Fitting a minibinder to a Chitinophaga nuclear transport factor 2 family protein

The site on this target, a nuclear transport factor 2 family protein from Chitinophaga, mixes greasy methionine, phenylalanine and isoleucine side chains with charged and polar ones. The chemical problem is to cover such a surface without stranding polar groups away from water.

The target sequence was: MIRKIGAFTAMCAILAACTTGDRKVNNNEQLAREYFDHFNNRNWEKMTGMYTDTVAFKDPEFGTDVVLQTHQQIIAKYRGMQTMFPDIRDSIVQLYPSGDKHVIVEFVSTGSSGDSIKFTLPICTIFEFRDGKISKDYTYYNMGEGQ

The starting 83-residue minibinder was: SSDEVTPEELDELKIFLRQVKNFFGKQVDPNDEAAAKTLVKIIVKLLGSISQRLADEFKDWADKNGPNIDEIIDKLQEIIDAQ

All structures and binding changes were computed, not measured in the lab.

The binder's first helix ran along a helical stretch of the target from Gln72 to Met84, while its second helix reached target Thr83, Met84 and Ser113. Each mutant was built from and compared with the reference, meaning the best design so far. Substitutions were always in the binder and were kept only if the mutant did better.

Arg18→Tyr + Ile42→Gly sharply lowered predicted binding. In the first helix, tyrosine traded arginine's salt bridge to target Glu61 for a backbone hydrogen bond and lost target Phe62. In the second, glycine gave up most of isoleucine's packing on target Thr83 and Met84. The binder shifted, and either loss could have been responsible.

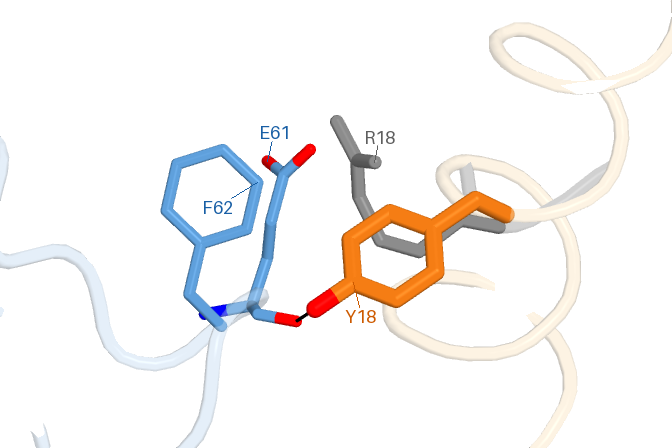
Arg18→Tyr beside target Glu61 and Phe62, with the old side chain gray, the new one orange and target residues blue. The close-ups each come from a single predicted structure, whose polar contacts are dashed; some don't hold up in repeat predictions, and the text doesn't count them.

For the Gln27→Phe mutant, modelled binding was about the same. This loop position exchanged a hydrogen bond to the backbone of target Met143 for packing against that residue and target Leu121, apparently an even trade.

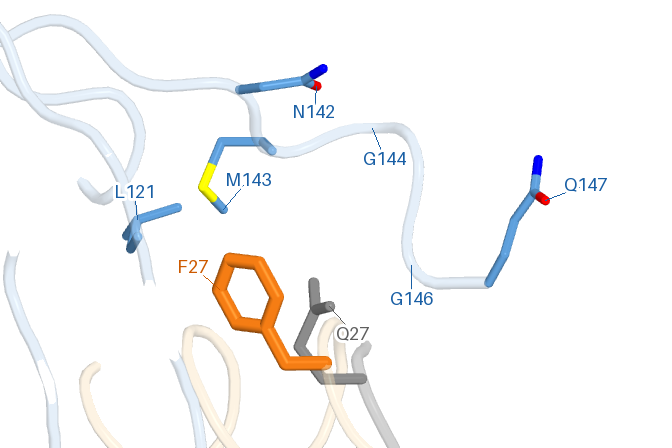
Gln27→Phe near target Leu121 and Met143.

Built into the reference, Arg18→Tyr + Ala34→Pro loosened predicted binding. Proline gained a backbone hydrogen bond to target Ser116, and tyrosine still lay against target Phe62. The salt bridge to target Glu61 was gone, however, making the lost charge a plausible cause.

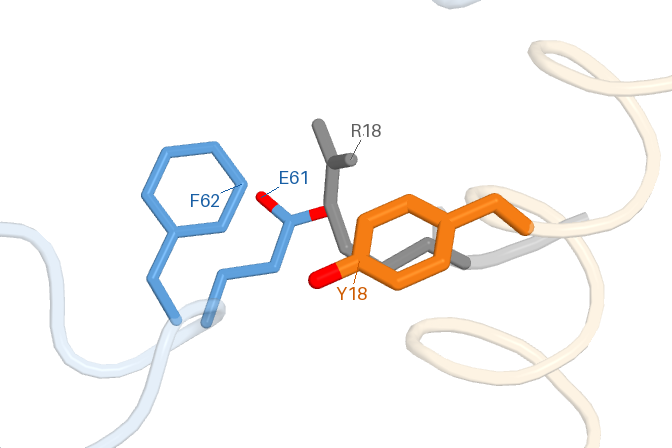
Arg18→Tyr with target Glu61 and Phe62.

With Thr6→Ser + Trp61→Tyr, the mutant was predicted to match the reference. Neither position, one in a loop and one in the third helix, made steady contact with the target before or after.

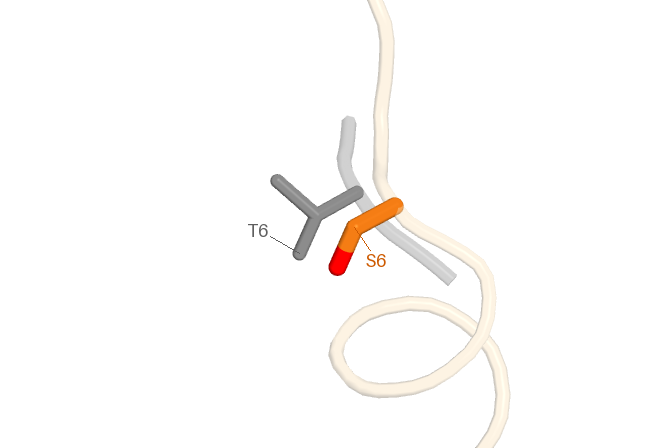
Thr6→Ser, with no target residue close enough to draw.

Ile42→Glu greatly lowered predicted binding. Isoleucine had rested on target Thr83 and Met84, and the mutant could not be placed reliably. Pressing a carboxylate against methionine would strip away its water without offering a partner, which probably explains the damage.

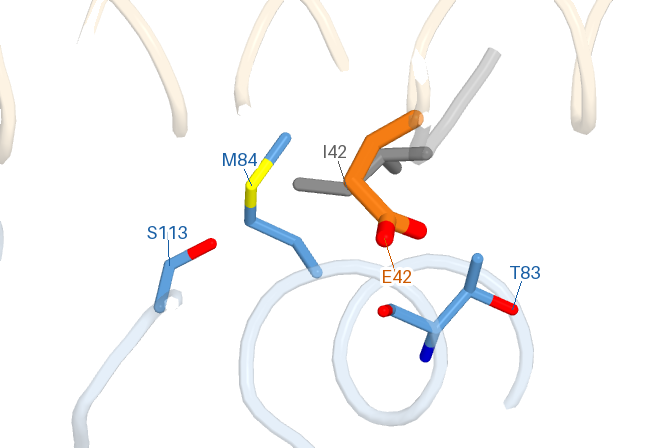
Ile42→Glu near target Thr83, Met84 and Ser113.

For Phe24→Leu + Thr38→Leu, the modelled interface was far worse. Binder Phe24 had spanned target Met84 and Ile117, while Thr38 met target Ser113. No dependable binding arrangement emerged, so the loss of the ring could not be separated from possible crowding by the larger residue at 38.

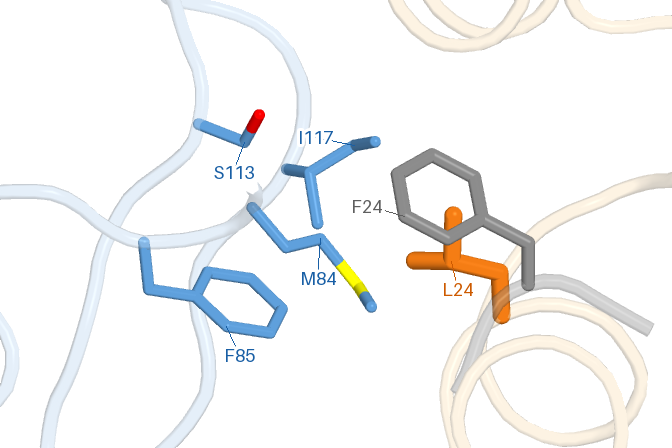
Phe24→Leu among target Met84, Phe85 and Ile117.

Introducing Glu12→Asp + Phe24→Arg severely weakened predicted binding and left the binder's placement uncertain. Aspartate shortened a side chain that had rested on target Ala76. Arginine brought charge to the nonpolar patch at target Met84 and Ile117, chemically the likelier problem, though it was not tested alone.

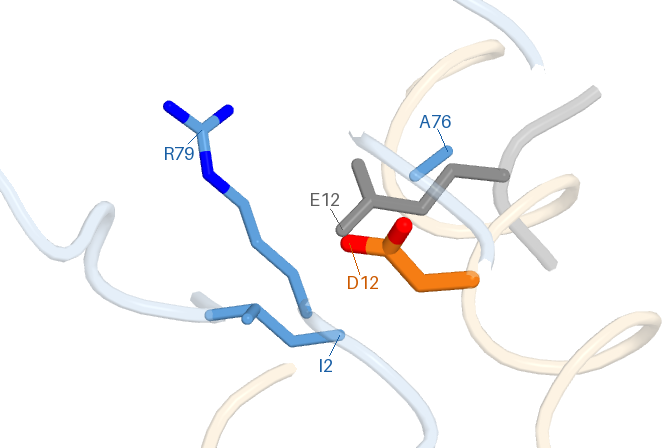
Glu12→Asp near target Ala76 and Arg79.

With Asp11→Glu + Gln19→Leu, the mutant was predicted to outperform the reference. Aspartate had only grazed target Gln73, whereas glutamate, one carbon longer, hydrogen-bonded to it. Further along the first helix, leucine gave up a hydrogen bond to the backbone of target Lys77 but kept the packing on target Lys77, Met81 and Met84 and added Gly80. Longer reach, a better match to the methionines, or both may have helped. The pair was carried forward.

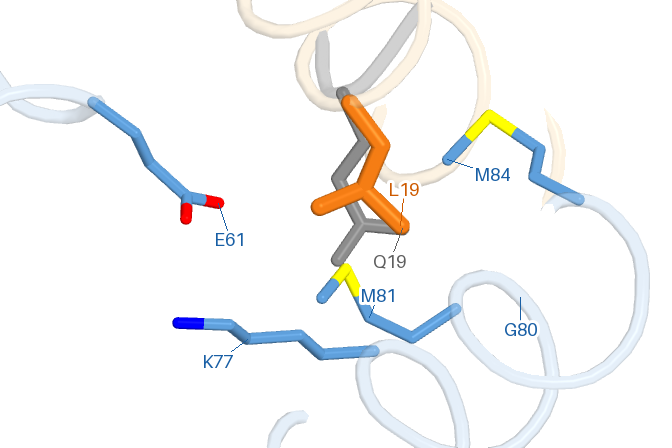
Gln19→Leu against target Lys77, Gly80, Met81 and Met84.

Glu8→His + Phe23→Leu lowered predicted binding steeply. Position 8 only brushed target Gln72 in either form. Binder Phe23, however, had nestled among target Met81, Met84, Phe85, Phe119 and Met143, and leucine retained only Phe85, suggesting that this cluster needed the broad ring. Binder Glu11 also lost its hydrogen bond.

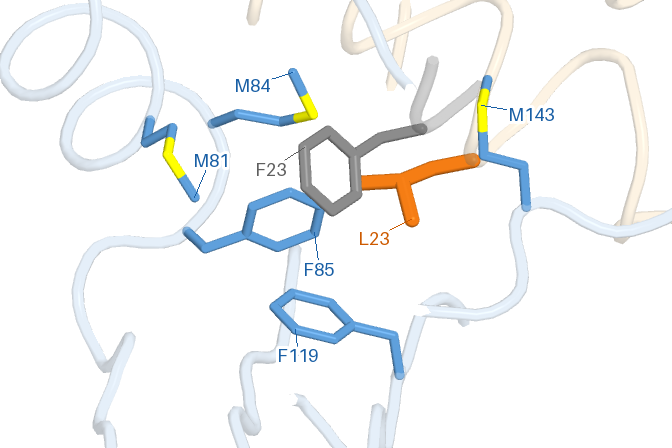
Phe23→Leu among target Met81, Met84, Phe85, Phe119 and Met143.

For Ala34→Glu, computed binding hardly changed. Both side chains merely skimmed target Ser116 from the second helix, so the new charge probably stayed in water.

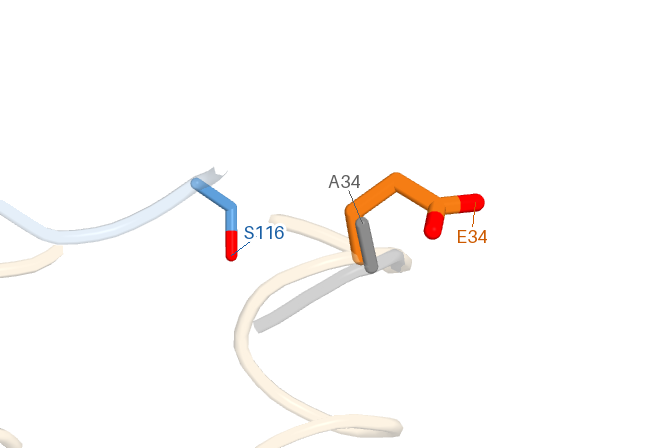
Ala34→Glu beside target Ser116.

Placed in the reference, Thr38→Val preserved predicted binding. Valine has threonine's shape without its hydroxyl, and it kept the packing on target Ser113 while losing a hydrogen bond to target Ser116. That bond seemed to add little.

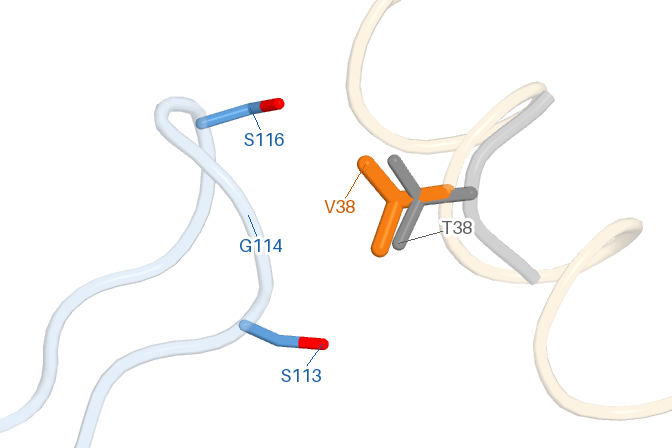
Thr38→Val near target Ser113, Gly114 and Ser116.

With Phe16→Leu, the mutant was expected to bind about as well as the reference. The ring had covered target Gly80, Thr83 and Met84, whereas leucine scarcely reached Gly80. Binder Lys45 and Leu46 picked up contacts with target Thr83 and Gly80 respectively, perhaps compensating.

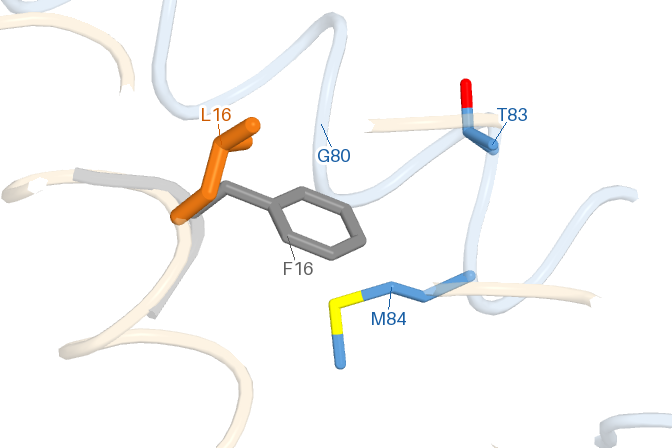
Phe16→Leu over target Gly80, Thr83 and Met84.

Leu46→Lys raised predicted binding and was carried forward. Leucine had made no steady target contact from the second helix, and lysine only brushed target Arg79, Gly80 and Thr83. Elsewhere, binder Glu12 gained a salt bridge to target Arg79 and binder Lys45 settled on target Thr83, while some packing on target Met143 was lost. The benefit may have been indirect, since the new side chain's own contacts did not explain it.

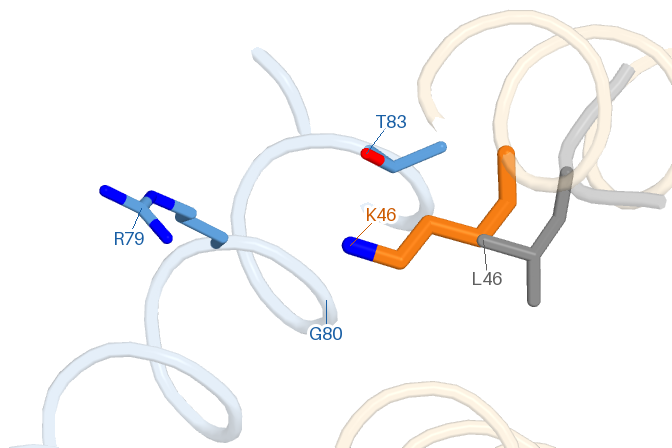
Leu46→Lys near target Arg79, Gly80 and Thr83.

For Thr38→Val in this new reference, modelled binding was again essentially unchanged. Contact with target Ser113 survived and the hydrogen bond to target Ser116 disappeared. A surface hydrogen bond often earns little because water can satisfy the same groups.

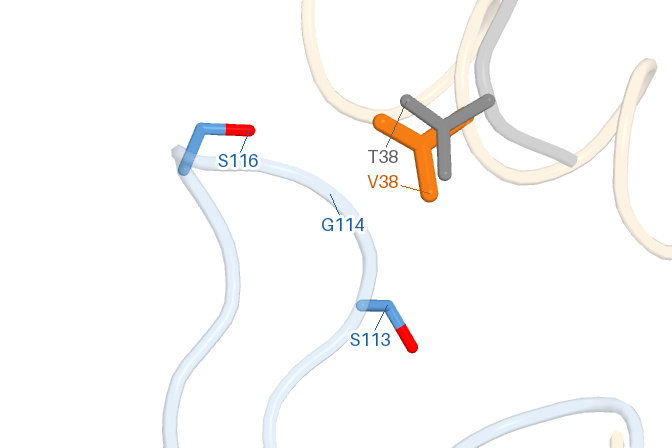
Thr38→Val with target Ser113, Gly114 and Ser116.

Built into the reference, Leu19→Arg greatly loosened predicted binding. Leucine had fitted against target Lys77, Gly80 and Met81. Arginine gained a salt bridge to target Glu61 and a hydrogen bond to the backbone of target Lys77, but sat close to that lysine's positive charge. Binder residues 8, 11 and 12 also lost contacts. Repulsion and poorer seating of the helix probably outweighed the new bonds.

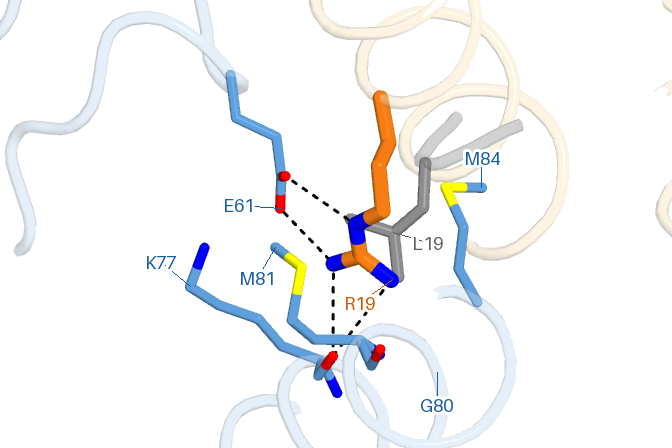
Leu19→Arg among target Glu61, Lys77, Met81 and Met84.

With Gln27→Ser, the mutant was predicted to equal the reference. The shorter serine lost the hydrogen bond to the backbone of target Met143 and found no lasting replacement, so this loop contact appeared dispensable.

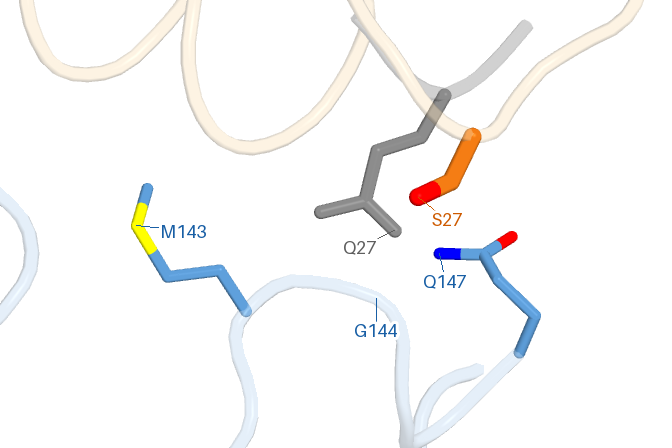
Gln27→Ser near target Met143, Gly144 and Gln147.

Glu12→His + Ile42→Glu sharply reduced predicted binding. Histidine stayed on target Ala76 but lost the salt bridge to target Arg79, while glutamate only grazed target Met84, where isoleucine had packed. Because Ile42→Glu alone had already been very damaging, histidine's share was unclear.

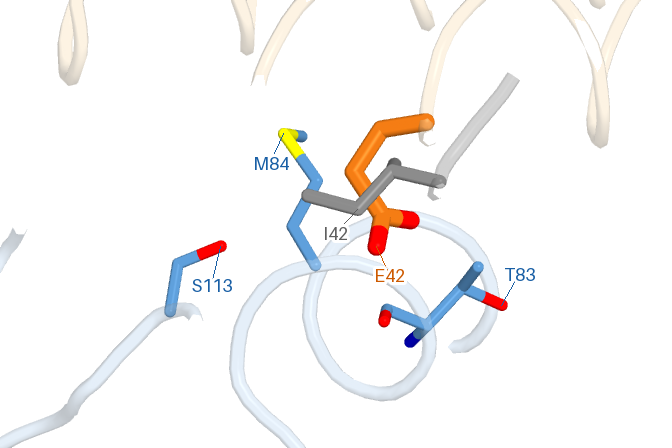
Ile42→Glu beside target Thr83, Met84 and Ser113.

For Phe16→Ser + Arg18→Asn, modelled binding was far worse, and no reliable complex emerged. Small polar residues replaced both the ring over target Gly80, Thr83 and Met84 and the charge paired with target Glu61. Either change might have unseated the first helix.

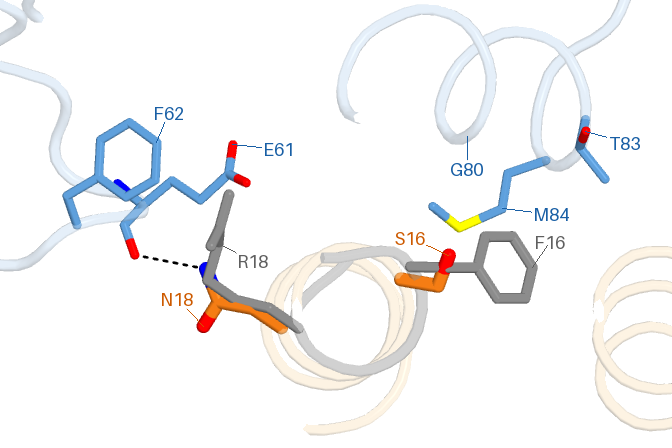
Phe16→Ser + Arg18→Asn with target Glu61, Phe62, Gly80, Thr83 and Met84.

Introducing Ile15→Asn + Lys46→Tyr severely weakened predicted binding. Isoleucine had lain against target Gln73, Ala76 and Lys77, and asparagine held none of them. Tyrosine packed more fully than lysine on target Gly80 and Thr83, yet binder Glu12 lost its salt bridge to target Arg79. Both substitutions could have contributed.

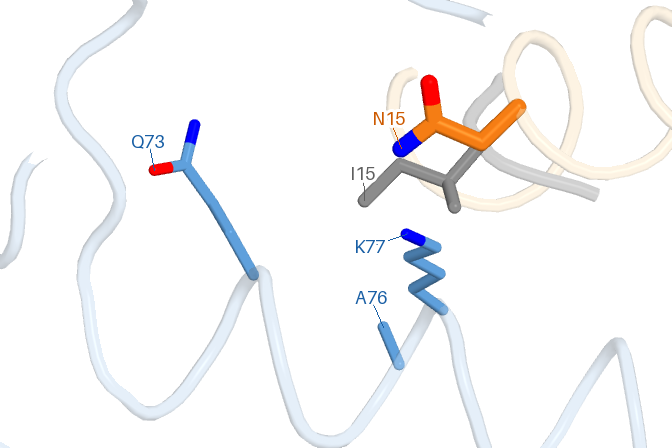
Ile15→Asn near target Gln73, Ala76 and Lys77.

The best design overall carried Asp11→Glu + Gln19→Leu + Leu46→Lys. It was predicted to bind far better than the start, with a confidently modelled interface.

Its sequence was: SSDEVTPEELEELKIFLRLVKNFFGKQVDPNDEAAAKTLVKIIVKKLGSISQRLADEFKDWADKNGPNIDEIIDKLQEIIDAQ

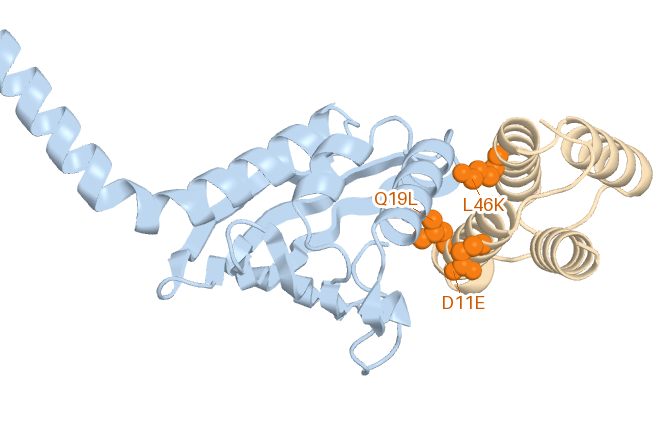
The final complex, with the target pale blue, the binder pale orange and the side chains changed from the start as orange spheres.

Taken together, the predictions favored a nonpolar binder face made of Ile15, Leu19, Phe23, Phe24 and Ile42, lying along the target's helical stretch and over its Met81, Met84, Phe85 and Ile117. Aliphatic side chains suited binder positions 15, 19 and 42, and aromatic rings suited 23 and 24, although 15, 23 and 24 were changed only alongside other positions. Around that face, the favored binder had Arg18 paired with target Glu61, Glu12 with target Arg79 and Glu11 with target Gln73, plus lysine at 46.

There was room for variation at binder positions 27 and 34, and for leucine at 16 or valine at 38. The predictions argued most directly against a positive charge at 19 or a negative one at 42. Less directly, they argued against shrinking the nonpolar face, making it polar or giving up the flanking salt bridges.